An antibody Fv against macrophage migration inhibitory factor

The surface this antibody covers is made of two helices, rich in charged and polar side chains, and a neighbouring loop with small hydrophobic patches. It belongs to macrophage migration inhibitory factor (MIF) from Oscillospiraceae. Every structure and outcome here is a model's prediction, plausible but untested by experiment.

Target sequence: MPYVQVRVSVPLTQEQIEKLAAETLNSIDLIPGKSAPVTMAEIIPDCNLYFGTVDGEPCAIVDVAANNSPDSTDLKAYSKHVCKALNEIAGIELGRIYIKHHANPEWHTGRMFIE

Starting design: VH: EVQLQQSGPELVKPGASVKMSCKASGYTYTEVPTHWVKQKPGQGLEWIGYILMDFDIIKYNEKFKGKATLTSDKSSSTAYMELSSLTSEDSAVYYCARDDSFGYWGQGTLVTVSA VL: DIVMTQSPATLSVTPGDRVSLSCRASQSIGRTLHWYRQKSHESPRLLIKYADILASGIPSRFSGSGSGSDFTLSINSVEPEDVGVYYCQNSMRVPFTFGSGTKLEIK

Antibody residues are marked HC (heavy chain) or LC (light chain) and numbered sequentially along each chain; residues with neither mark belong to MIF. At the start, the light chain lies on the helices, the heavy chain covers the loop from G33 to V38, and both reach D29. Each variant is compared with the parent, the best design so far.

Q: What does LC Y50F, in CDR-L2, do to the design?

A: It is predicted to be neutral, and the parent stays. The tyrosine hydrogen-bonds to MIF's D29 and the backbone of N26. Phenylalanine loses those bonds but still rests against N26, S27, D29, L30 and H81. Elsewhere, HC D100 loses its backbone bond to D29, and LC K49 leaves L30. The hydroxyl appears dispensable when the ring remains.

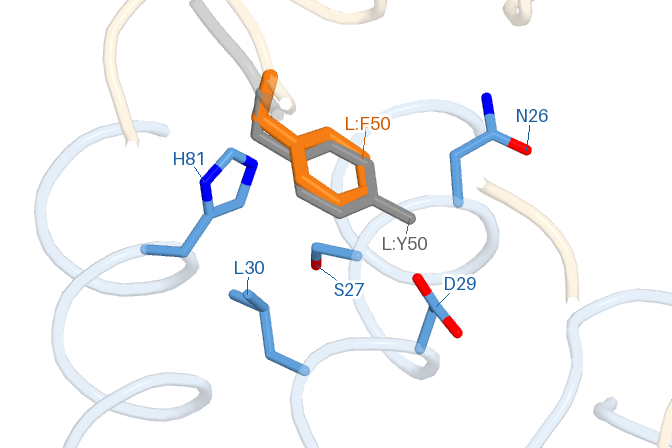
LC Y50F beside MIF's N26, S27, D29, L30 and H81, with the old side chain gray, the new one orange and target residues blue. In every panel, a dashed line is a polar contact in that particular model; the discussion ignores those that don't recur across predictions.

Q: What happens when HC D100F, in CDR-H3, is combined with LC R31I, in CDR-L1?

A: Computed binding goes down sharply. In the parent, HC D100 fits against D29, S35 and A36 and hydrogen-bonds to the backbone of A36, while LC R31 forms a salt bridge with E88. The model cannot place the variant reliably, so there are no new contacts to read, and the loss cannot be divided between the two hydrophobic replacements.

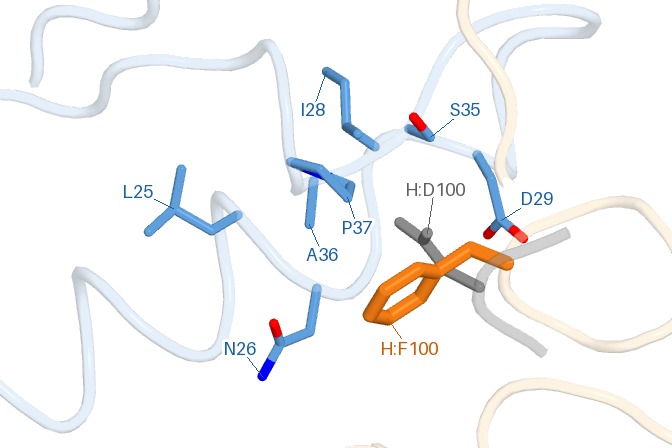
HC D100F with MIF's D29, S35, A36 and nearby residues.

Q: How does HC D100N fare on its own?

A: It ranks worse, and its pose is uncertain. The aspartate sits near MIF's D29, so removing its charge might seem to relieve a repulsion. Yet asparagine, though similar in shape, trades an accepting oxygen for a donor group, which may suit the backbone of A36 less well.

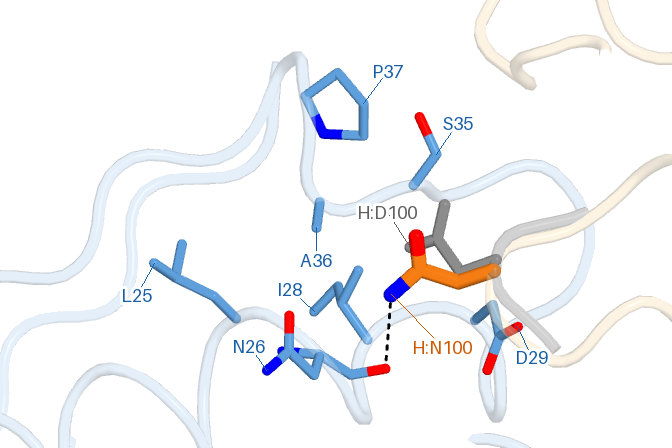
HC D100N among MIF residues including D29, S35 and A36.

Q: In CDR-H2, what follows from HC L52V?

A: Computed binding is essentially unchanged. Valine touches MIF's P37 as leucine does, and HC P33 now joins it there. Either aliphatic side chain seems adequate against the proline ring.

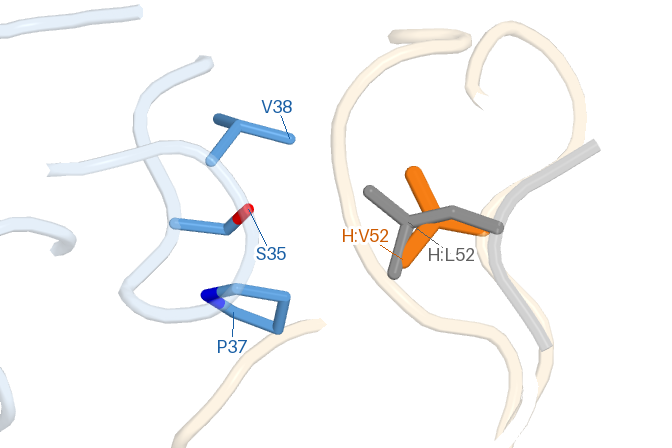
HC L52V near MIF's S35, P37 and V38.

Q: What about reversing a charge with HC D100K?

A: The predicted effect is strongly negative, and no dependable pose emerges. Lysine could in principle pair with D29, but it cannot accept a hydrogen bond from the backbone of A36. Together with the asparagine result, this suggests that a short carboxylate fitted to the loop matters more than the nearby like charge.

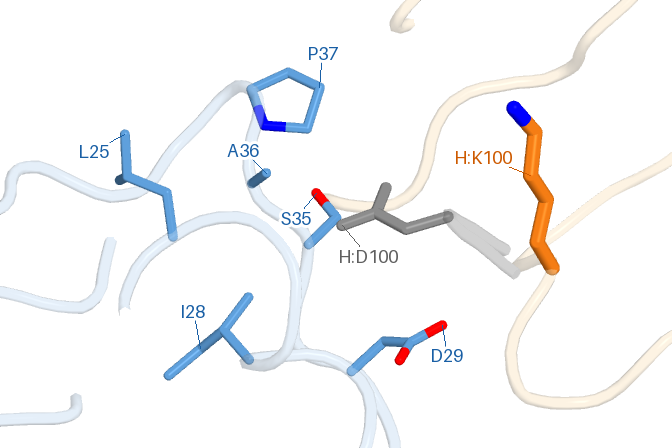
HC D100K laid onto the parent's pose, with MIF's D29, S35, A36 and neighbours.

Q: How does the model respond to LC R93Y, in CDR-L3?

A: The variant ranks level with the parent. Neither arginine nor tyrosine holds a lasting contact with MIF here. The neighbouring LC M92 loses its backbone hydrogen bond to N26, at no evident cost.

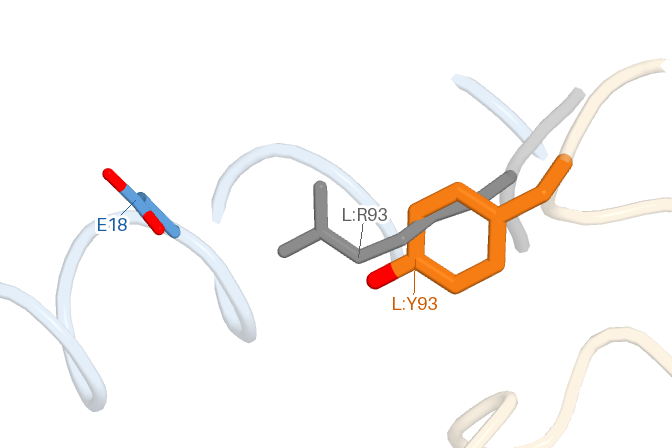
LC R93Y and MIF's E18.

Q: Back in CDR-H3, what does HC S101I do?

A: It is predicted to be deleterious. Serine hydrogen-bonds to MIF's D29 through both its backbone and its hydroxyl. With isoleucine, the model finds no pose it can trust. A likely reason is that a bulky hydrocarbon offers the carboxylate no side-chain donor and may crowd it.

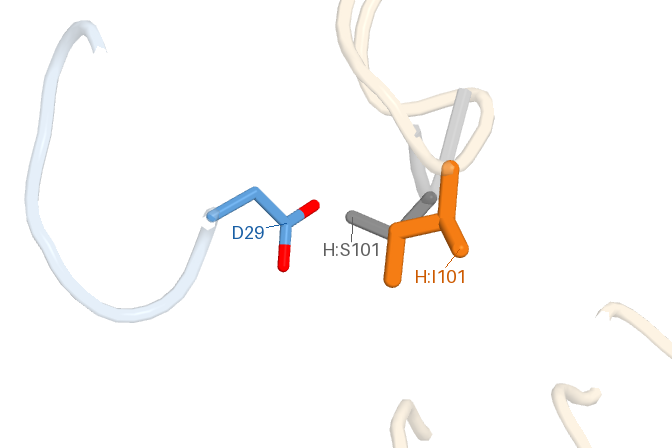
HC S101I beside MIF's D29.

Q: What comes of lengthening an acid in CDR-H2 with HC D56E?

A: The predicted effect is neutral. Aspartate only grazes MIF's R111, whereas glutamate reaches it to form a salt bridge, and HC E31 gains a bridge to K34. Such pairs may add little at the edge of an interface, where water competes for the charges.

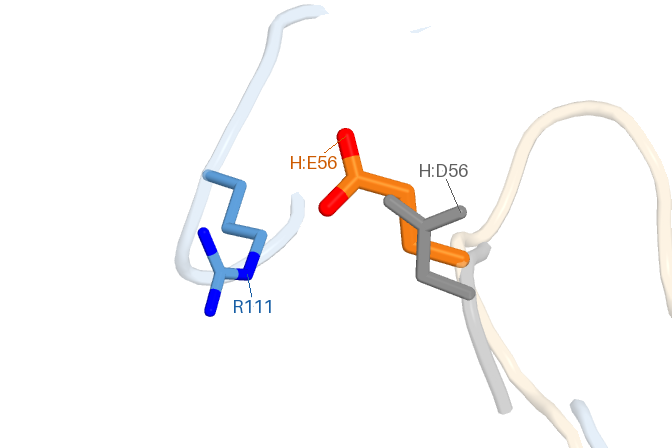
HC D56E with MIF's R111.

Q: How do HC F55M, in CDR-H2, and LC S28G, in CDR-L1, fare together?

A: They rank about the same as the parent. The phenylalanine lies against MIF's M1 and V38, while methionine merely brushes V38, T109 and R111. Glycine gives up the serine's faint contact with K19. The contacts do not explain why the lost packing is tolerated.

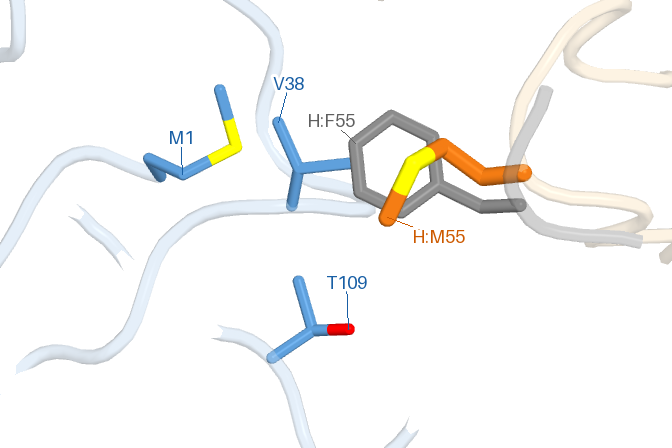
HC F55M near MIF's M1, V38 and T109.

Q: And HC I57L, also in CDR-H2?

A: Computed binding holds steady. Isoleucine skims MIF's P37 and V38, and leucine skims only P37. With so light a touch, the position of the branch probably matters little.

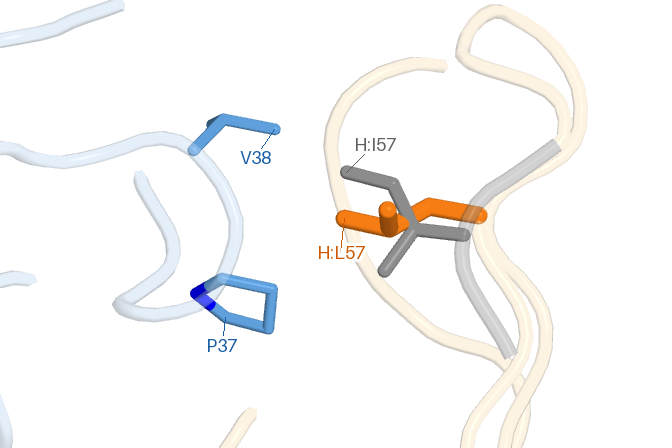
HC I57L beside MIF's P37 and V38.

Q: What is the effect of HC Y29L, in CDR-H1, with LC M92D, in CDR-L3?

A: The pair is predicted to be neutral, so the starting design is still the parent. Leucine covers MIF's G33 as tyrosine does. Aspartate keeps the backbone bond to N26 and exchanges methionine's packing against A22 for a side-chain hydrogen bond to N26, perhaps an even trade.

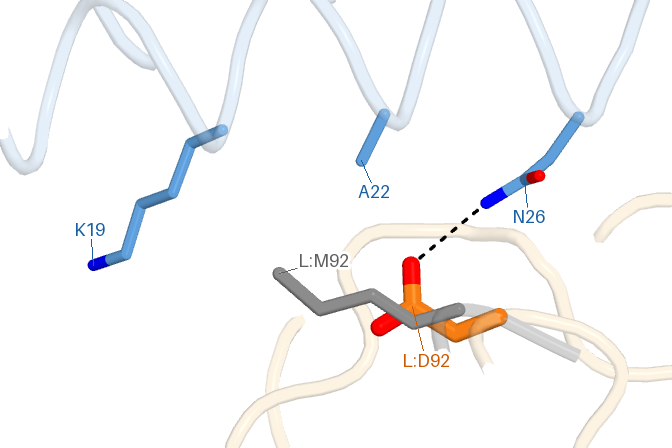
LC M92D with MIF's K19, A22 and N26.

Q: What do LC G30S and LC R31S do together in CDR-L1?

A: Computed binding goes up, and this variant becomes the parent. LC S30 settles against MIF's E23, which glycine hardly reaches. LC S31 keeps the backbone bond to E23 and adds one from its hydroxyl. Gone are the arginine's contact with H81, its salt bridge to E88 and its closeness to the positive K84, along with the bond from LC M92 to N26. A closer fit to E23 and less repulsion may outweigh the losses, though neither mutation can be credited alone.

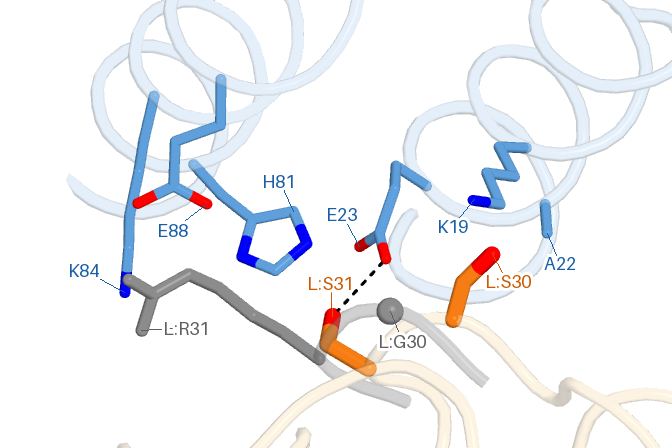
LC G30S and LC R31S among MIF residues including E23, H81, K84 and E88.

Q: From this parent, where does LC S31V with LC D52S, in CDR-L2, lead?

A: The variant is less likely to bind, by the model, and is set aside. Valine retains the backbone bond to E23 but has no hydroxyl to offer, although LC S30 picks up a bond to that glutamate. Meanwhile, the salt bridge from LC D52 to K84 dwindles to a glancing contact. Either loss could be responsible.

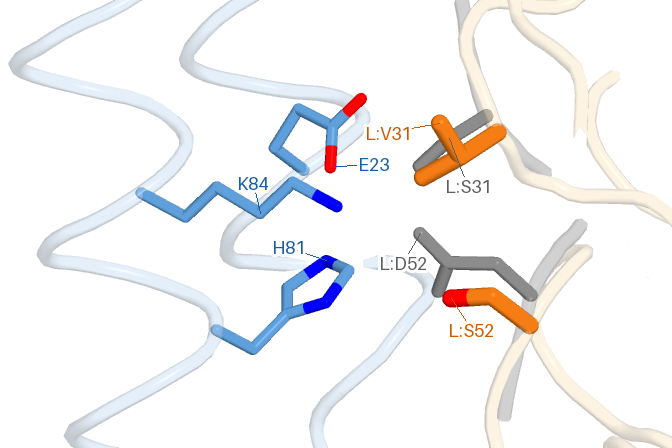
LC S31V and LC D52S near MIF's E23, H81 and K84.

Q: What if LC S31F is paired with LC Y50V?

A: The predicted effect is negative. Phenylalanine loses the hydroxyl bond to E23 but spreads over E23, H81, K84 and E88, and LC S30 again bonds to E23. Valine touches only S27 and H81, giving up the tyrosine's hydrogen bonds and its packing with N26, D29 and L30. Since LC Y50F is tolerated, the missing ring is a reasonable suspect, but this pair does not isolate it.

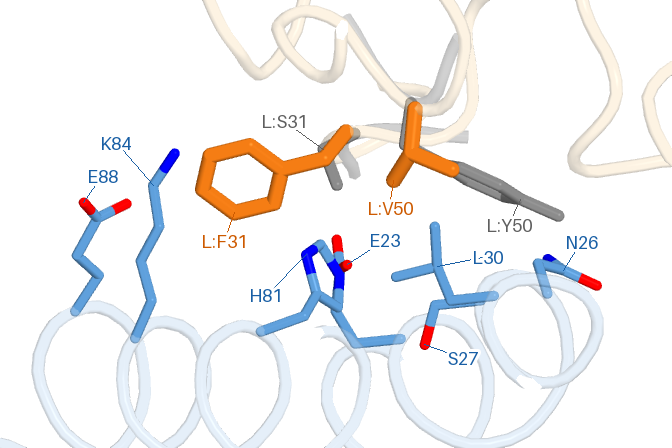
LC S31F and LC Y50V with MIF's E23, N26, S27, L30, H81, K84 and E88.

Q: How does LC I53M, in CDR-L2, compare with the parent?

A: It ranks about equally and is not kept. Both side chains lean on MIF's L30, a hydrophobic contact that seems to accept either shape.

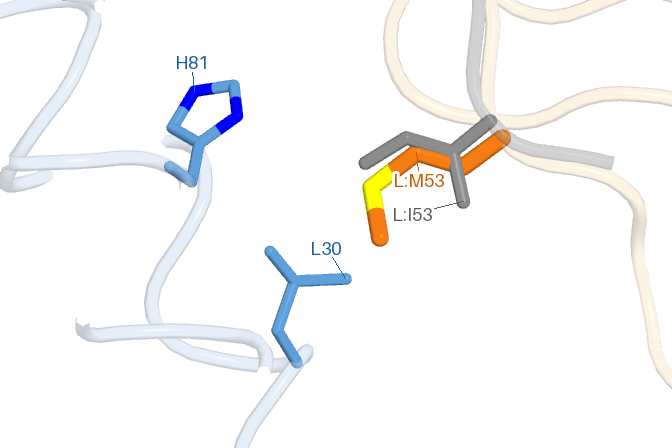
LC I53M beside MIF's L30 and H81.

Q: What does LC T32Q do in CDR-L1?

A: It is predicted to be beneficial and is carried forward. Threonine simply rests on MIF's N26. Glutamine lies along A22 and N26 and hydrogen-bonds to E23, S27 and the backbone of A22. Its longer reach and its amide, both donor and acceptor, probably suit this polar helix. Nearby, the hydroxyl bond to E23 passes from LC S31 to LC S30, and LC M92 regains its backbone bond to N26.

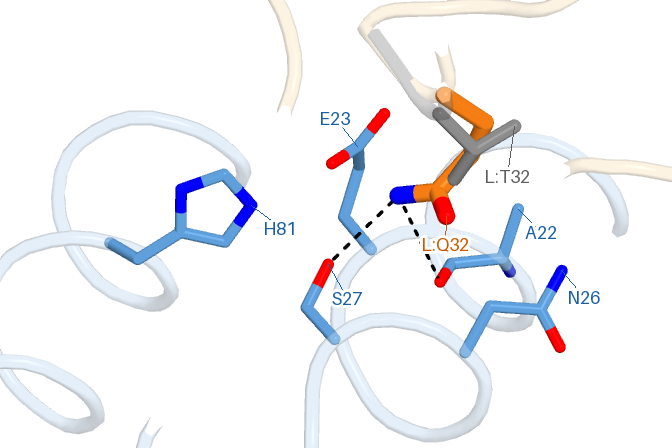
LC T32Q with MIF's A22, E23, N26, S27 and H81.

Q: With that glutamine in place, what follows from LC S31L?

A: The variant ranks better and becomes the parent. The serine now holds E23 only through its backbone. Leucine keeps that bond and adds packing against E23, H81 and K84; elsewhere, HC P33 meets P37 and the backbone of LC S91 bonds to N26. Charged side chains have hydrocarbon stems, and leucine plausibly covers these while its neighbours satisfy the carboxylate of E23. Isoleucine, valine and phenylalanine each appear here only with another mutation and in other parents, so their results do not rule out a hydrophobic residue.

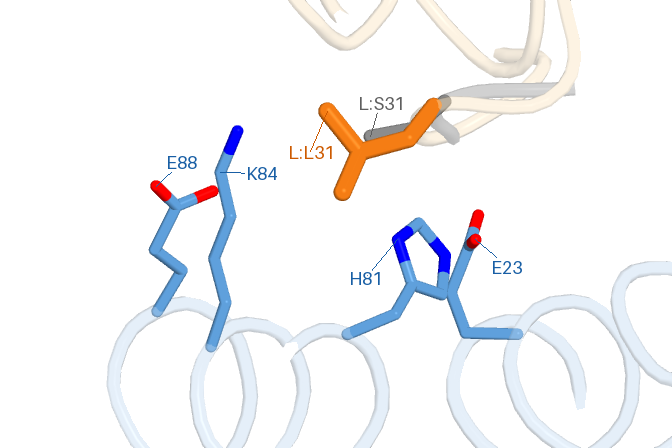
LC S31L among MIF's E23, H81, K84 and E88.

The best design overall carries LC G30S, LC R31L and LC T32Q. It ranks far better than the start, and its interface is modelled with confidence.

Final design: VH: EVQLQQSGPELVKPGASVKMSCKASGYTYTEVPTHWVKQKPGQGLEWIGYILMDFDIIKYNEKFKGKATLTSDKSSSTAYMELSSLTSEDSAVYYCARDDSFGYWGQGTLVTVSA VL: DIVMTQSPATLSVTPGDRVSLSCRASQSISLQLHWYRQKSHESPRLLIKYADILASGIPSRFSGSGSGSDFTLSINSVEPEDVGVYYCQNSMRVPFTFGSGTKLEIK

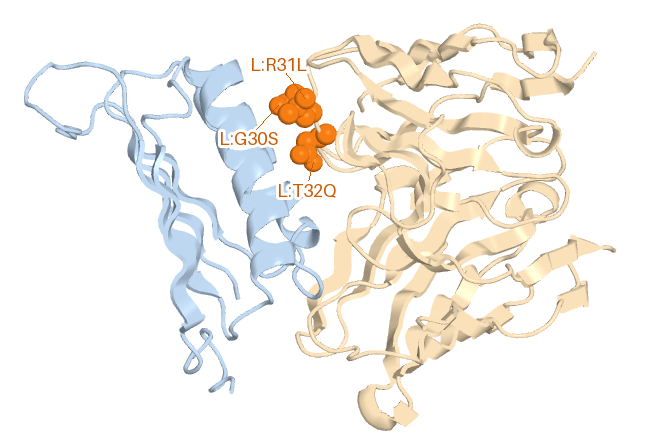
The whole final complex, with MIF pale blue, the antibody pale orange and the side chains that differ from the start as orange spheres.

What, then, does this target want from a binder? Along the helices, the predictions favor a small polar residue at LC 30 and a longer amide at LC 32 to engage MIF's A22, E23 and S27, with leucine at LC 31 reaching toward H81 and K84. Less certainly, because the evidence comes from paired mutations, they favor an aromatic ring at LC 50 and an acid at LC 52 opposite K84.

Around D29 and the adjoining loop, they favor keeping aspartate at HC 100 and serine at HC 101. The changes to avoid are neutralizing or reversing that aspartate's charge and making that serine bulky and hydrophobic. The CDR-H2 positions tried, along with LC 53, LC 92 and LC 93, tolerate substitution without predicted gain, even when a new salt bridge appears.